# Substitutions in a minibinder against the 10 kDa chaperonin

Target, the 10 kDa chaperonin: MRHQLKPLFDRVVIKELEPDRVRHSGLVVPAGTNEPPPQHGIVLAVGPGIDWWQPAGVEMPVRPGDHVVFPASAGAWVEVDEERLLVCRVAELLGVLEEIQIGTTADAA

Starting minibinder: SLYISRADKNQIYNFVKLIRETVDDGELEIAQRALEVAKRAVEAVKEKADYQEVLSAMESAEAELNRRLQ

Modelled complex:
């Protein structure tokens, strides 16, 4: 039997990209801190938002498939069908990474 | 617009990447879920001139998943 996690309100479900694939040890950590670097993930599901956000029906600022960056302290980890997912409020995300055109400088100008 | 927007292409290719990575890691339930969402995203752009590009990328990832499900 398989389950699907559907986020409520302004929450998002994220599959973390494995830390070993995103970075290796070798990042410089400032002296006197032990804070882990920001994590990366792909949004799998997005909640419906909060009805009273705005008169025009403002939607969640991310959508499924967005590549997001979030602090290691974001949200809560949930195991669904023995697979690990992150559930957090959208406000806990740091940003969305977006691929831009590279190798075609004339188009970028 | 005649072509798939940059945002829609990024969305689809991010799913393709996720499917491949989760297949490689053996997380096949997440891979199947990602594929289901990717199919909806690809369907939404079927009228665009460059639709076959993203369709082919998704189908390649689907084939990788299907081999692991056997």
């Amino acid at each position: 039997m398989r389950h699907q996690l559907k986020p409520l309100f302004d929450r998002v479900v994220i599959k973390e990209l494995e830390p070993d694939r995103v970075r290796h040890s070798g990042l410089v950590v400032p002296a006197g801190t032990n804070e882990p670097p920001p994590q990366h993930g792909i949004v799998l599901a997005v909640g419906p938002g909060i009805d009273w956000w705005q008169p025009a029906g403002v939607e969640m600022p991310v959508r499924p498939g967005d590549h997001v960056v979030f602090p290691a302290s974001a949200g809560a980890w949930v195991e669904v069908d023995e697979e690990r997912l992150l559930v957090c409020r959208v406000a806990e995300l740091l940003g969305v990474l977006e691929e831009i055109q590279i190798g075609t400088t004339a188009d970028a100008a | 617009s005649l072509y798939i927007s940059r945002a829609d292409k990024n969305q689809i290719y991010n799913f393709v990447k996720l499917i491949r990575e989760t297949v490689d890691d053996g997380e096949l339930e997440i891979a199947q879920r990602a594929l289901e969402v990717a199919k909806r995203a690809v369907e939404a752009v079927k009228e665009k001139a460059d639709y076959q590009e993203v369709l082919s990328a998704m189908e390649s990832a689907e084939a990788e998943l299907n081999r692991r499900l056997q």

All structures and binding effects described here are computed predictions, not laboratory measurements.

## Q11R

The calculation strongly favored Q11R, in the binder's first helix. Q11 had rested against target R63 and G65 and hydrogen-bonded to the backbone of P64. Arginine gave up that bond but kept the packing and formed a salt bridge with target D66. This pairing apparently outweighed both the nearby positive charge of target R63 and the loss of its salt bridge to binder D8. The mutant became the parent sequence.

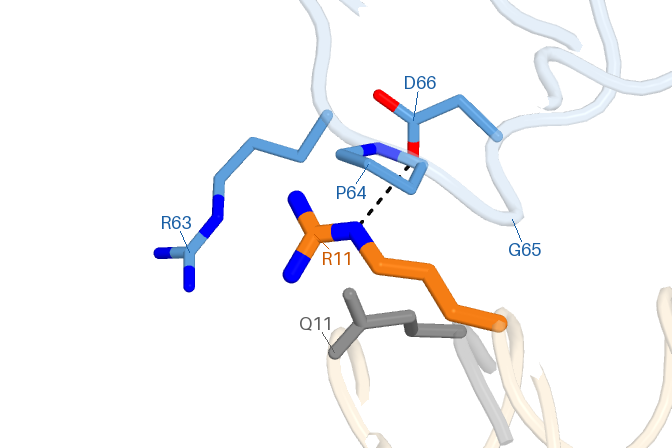
Q11R, with the old side chain in gray, the new one in orange, and target R63, P64, G65 and D66 in blue. Dashes in these pictures mark polar contacts in a single prediction; the text goes by what most predictions agree on, which may be fewer bonds.

## F15R and D25P

Together, the first-helix substitutions F15R and D25P were strongly disfavored. F15 had packed against target I42, P64 and G65, while D25 lay near target E18. The mutant could not be placed reliably on the target. Burying a charge or disrupting the helix with proline could each be responsible.

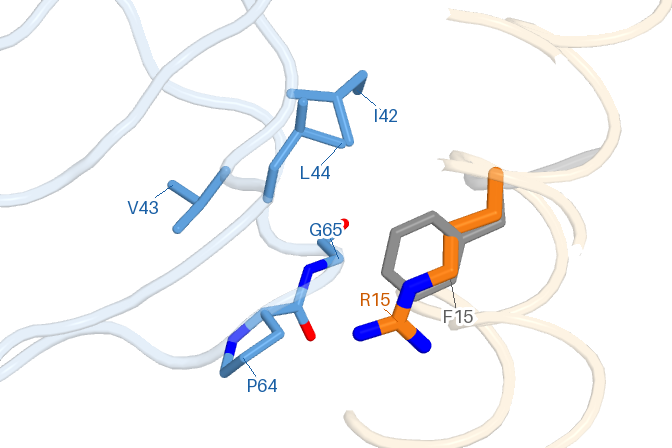
F15R, laid onto the parent's pose beside target I42, P64 and G65.

## N14F

N14F, also in the first helix, was strongly disfavored by the calculation. Asparagine had touched target I42 and hydrogen-bonded to the backbone of G65. No dependable pose emerged for the mutant, but phenylalanine cannot make that side-chain bond and may have been too bulky.

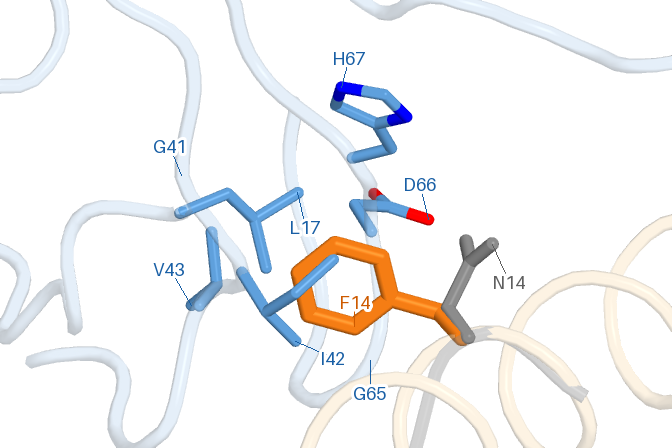
N14F, superimposed on the parent's pose near target I42, G65 and H67.

## R33F

The calculation favored R33F, in the second helix. Arginine had made a hydrogen bond to the backbone of target H3 and a salt bridge with D81. Phenylalanine instead settled against target Q4 and L44, while binder F15 lost contact with target I42. Covering the nonpolar leucine may explain the gain. R33F was carried forward.

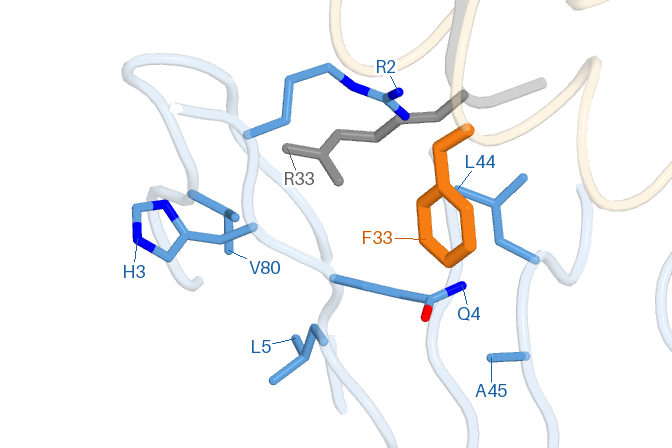
R33F among target H3, Q4, L5 and L44.

## F15L and E29S

Combining F15L in the first helix with E29S in the second was favored. Leucine kept contact with target G65 but not P64. Serine preserved a backbone hydrogen bond to target E83 and lost a salt bridge with R2, but it touched target D81 without glutamate's like charge. Relief of that repulsion may have helped, although neither substitution was tested alone. Both entered the parent sequence.

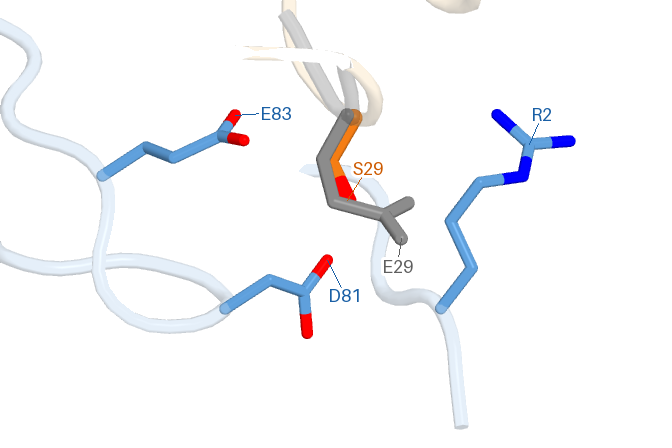
E29S beside target R2, D81 and E83.

## E21R

E21R, in the first helix, was neither favored nor disfavored. Glutamate had only grazed target L17, whereas arginine packed against it and hydrogen-bonded to the backbone of target E18. The added contacts brought no clear benefit, and the parent sequence stayed.

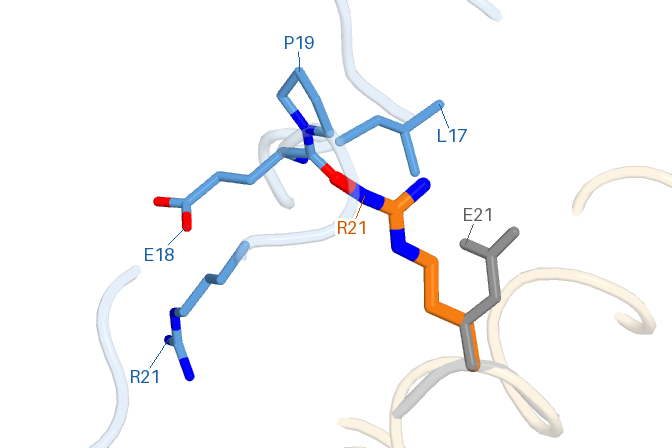
E21R near target L17, E18 and P19.

## I30Y

In the second helix, I30Y was disfavored. Isoleucine had nestled among target K15, E83 and L85. Tyrosine lost the L85 contact, and binder L28 and S29 lost their backbone hydrogen bonds to target E83. The bond from binder E36 to target Q4 also disappeared. The larger ring probably pushed this segment out of position.

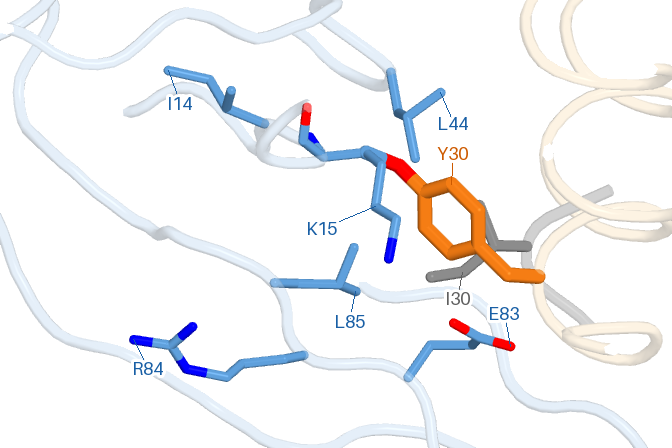
I30Y with target K15, E83 and L85.

## V37I

The calculation was indifferent to V37I, in the second helix. Both side chains lay against target L44, so the extra carbon found no new partner. Binder E36 lost its hydrogen bond to target Q4 at no evident cost. Valine stayed.

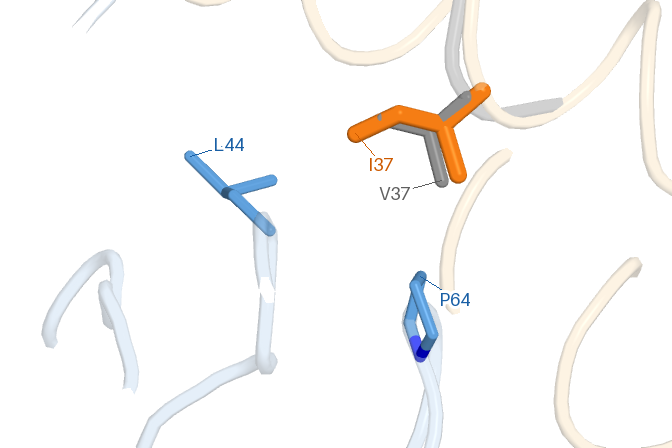
V37I next to target L44 and P64.

## L28R

L28R, at the start of the second helix, made no appreciable difference and was not kept. Both residues hydrogen-bonded to target E83 through the binder's backbone, which likely explains why such different side chains served equally well.

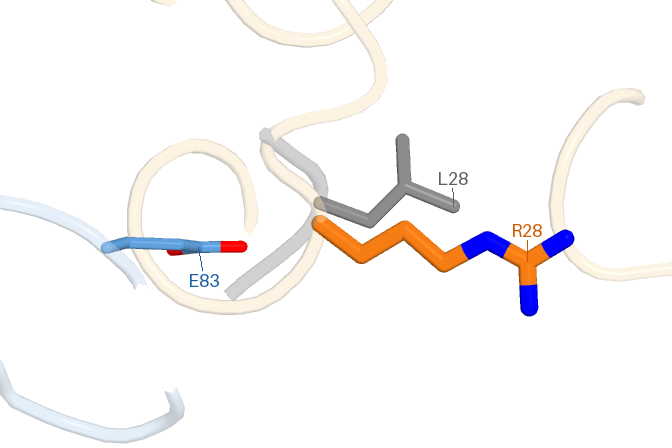
L28R alongside target E83.

## D25E and V37L

The mutant carrying D25E and V37L came out level with the parent sequence. D25 had no stable partner, and glutamate brought its charge near target E18. Leucine kept target L44 and added P64, while binder S29 lost target D81 and binder E36 lost its bond to target Q4. Gains and losses may have cancelled, and neither substitution was retained.

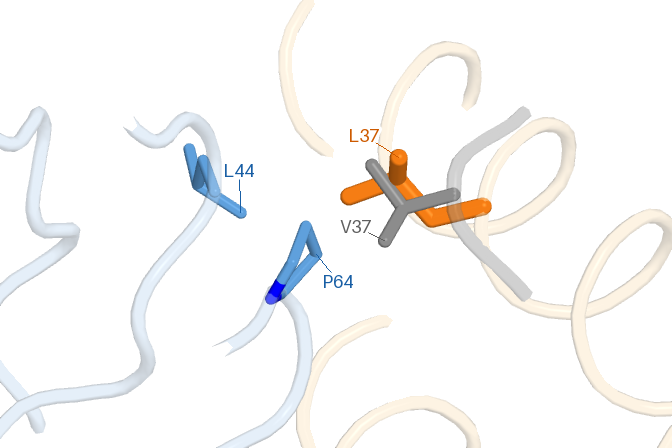
V37L beside target L44 and P64.

## D25E and F33R

Pairing D25E with the reversion F33R was neutral in the calculation. Neither acid at position 25 held a lasting contact. Arginine traded packing against target L44 for a hydrogen bond to the backbone of H3, and binder E36 lost its bond to target Q4. The contacts do not explain why undoing a favored substitution cost so little here. The parent sequence kept D25 and F33.

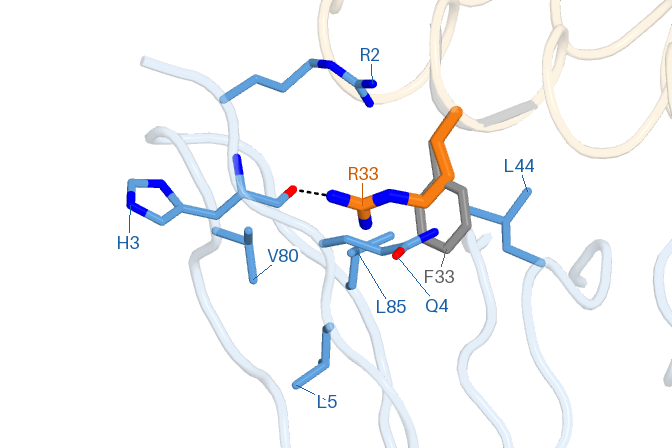
F33R among target H3, Q4 and L44.

## R11E and E36G

The calculation strongly disfavored R11E with E36G. Glutamate at position 11 formed a salt bridge with target R63, as did binder D8, but it now faced target D66 with a like charge. In the second helix, glycine removed E36's salt bridge to target R2 and hydrogen bond to Q4, and may have loosened the helix. The result fits a preference for pairing with D66, though the two effects cannot be separated.

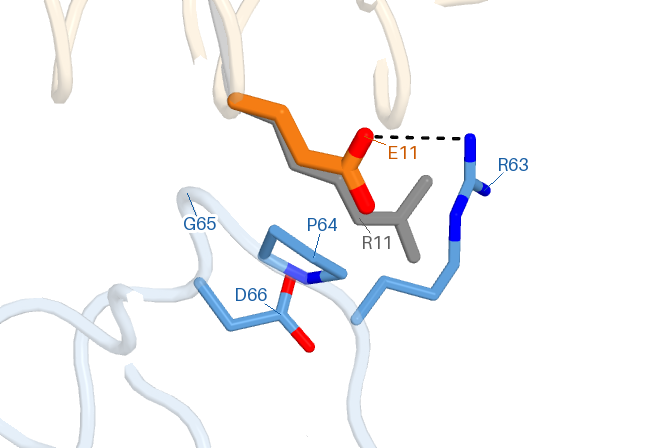
R11E near target R63, G65 and D66.

## L15I

L15I left the prediction essentially unchanged. Both isomers touched target G65 from the first helix, suggesting that the position of the branch mattered little. Leucine remained.

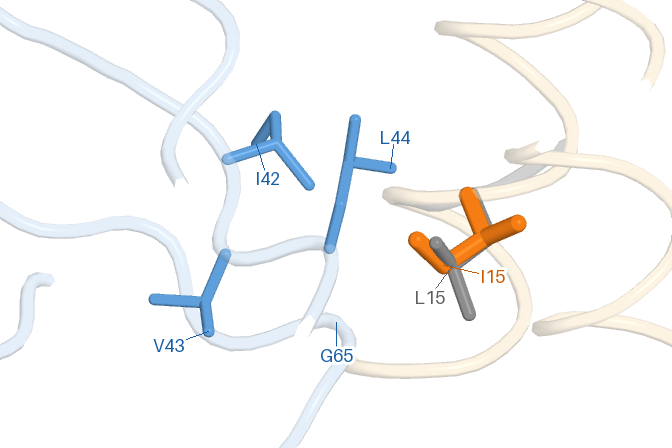
L15I with target I42, L44 and G65.

## S29N

The calculation showed no preference between S29N and the parent sequence. Asparagine kept the contact with target D81 and the backbone bond to E83, and added packing against target R2 and E83. That extra contact apparently contributed little, and serine stayed.

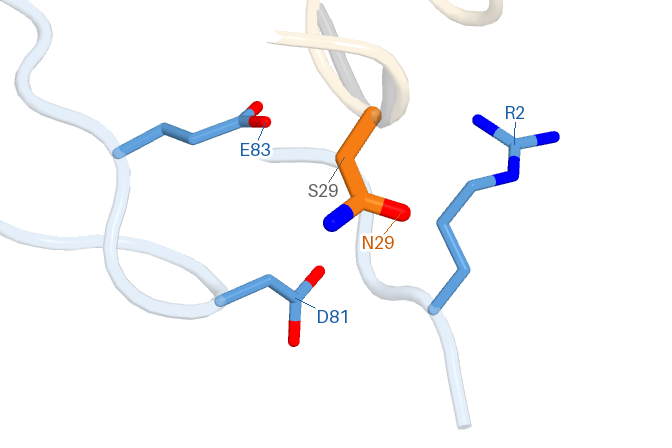
S29N amid target R2, D81 and E83.

## D25E and I30T

D25E with I30T was neither favored nor disfavored. Position 25 still had no consistent partner. Threonine lost packing against target E83 and L85, but kept K15 and the backbone bond to E83, and added another hydrogen bond to that glutamate. The polar contact may have offset the lost packing. The pair was not adopted.

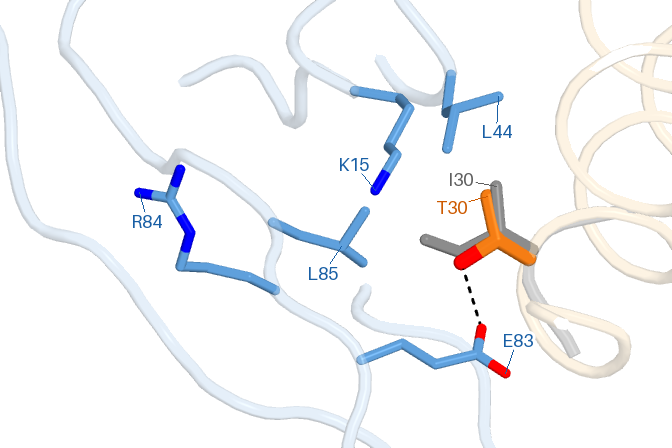
I30T beside target K15, E83 and L85.

## N10D

N10D, in the first helix, proved neutral and was not carried forward. Asparagine's hydrogen bond to the backbone of target E99 gave way to a like-charge approach. Meanwhile, target R2 lost its salt bridge with binder E36 and gained a hydrogen bond from binder Q32. The contacts do not make clear why there was no penalty.

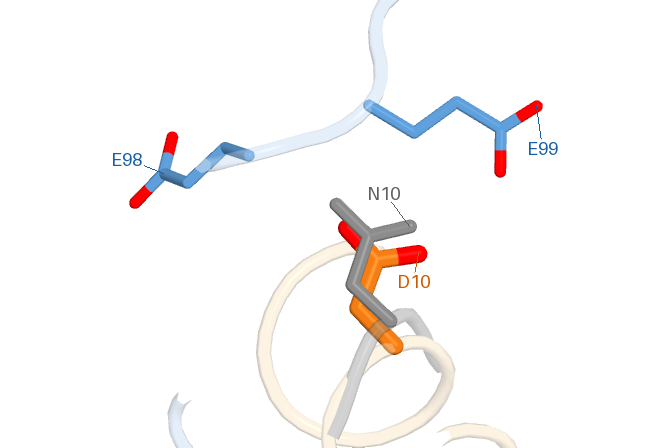
N10D near target E98 and E99.

## R6E

The calculation rated R6E, early in the first helix, about equal to the parent sequence. Arginine's salt bridge with target E98 was lost, and glutamate only brushed target E99 and Q101. The bridge therefore seemed dispensable, perhaps because it was exposed to solvent. R6 stayed.

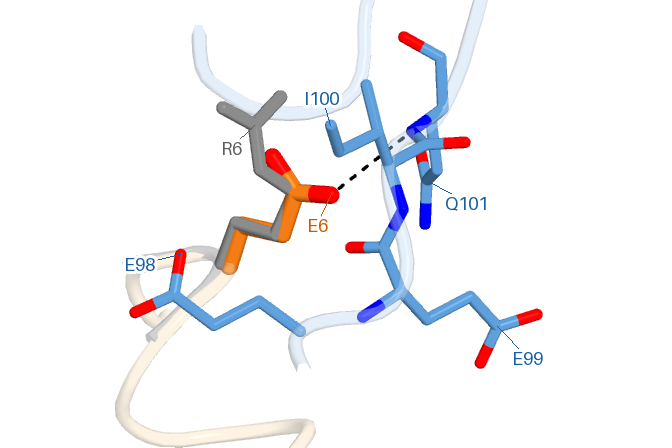
R6E alongside target E98, E99 and Q101.

## What the predictions favor against this target

The best design carried Q11R, F15L, E29S and R33F: SLYISRADKNRIYNLVKLIRETVDDGELSIAQFALEVAKRAVEAVKEKADYQEVLSAMESAEAELNRRLQ

It was strongly favored over the starting minibinder, and its interface was predicted with confidence.

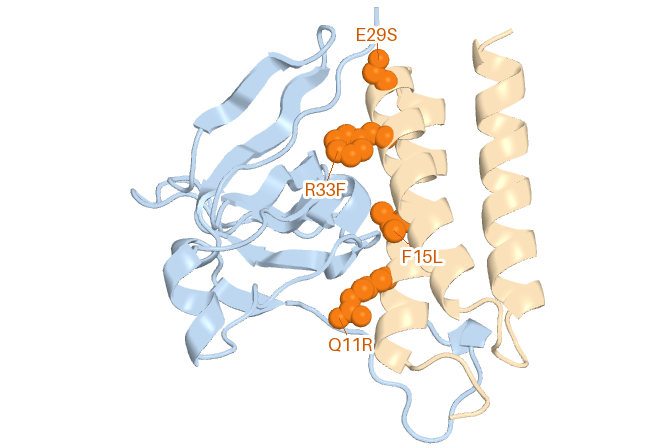
The final complex, with the target in pale blue, the binder in pale orange and the substituted side chains as orange spheres.

In the binder's first helix, the predictions most clearly favor arginine at position 11, within reach of target D66. They also favor keeping a compact hydrogen-bonding asparagine at 14, facing the backbone of target G65. Leucine or isoleucine suits position 15, while binder L18, never varied, covers target K15 and I42.

In the second helix, the backbone of positions 28 to 30 holds target E83. Neutral serine or asparagine suits 29, and a compact branched residue, isoleucine or threonine, suits 30. Target L44 accepts valine, isoleucine or leucine at binder position 37 and phenylalanine at 33, although the ring's advantage appeared to depend on context.

The predictions argue against aromatic bulk at binder positions 14 and 30, and against the pairs F15R with D25P and R11E with E36G. Positions 6, 10, 21 and 28 tolerated changes in charge, but none of those changes improved predicted binding.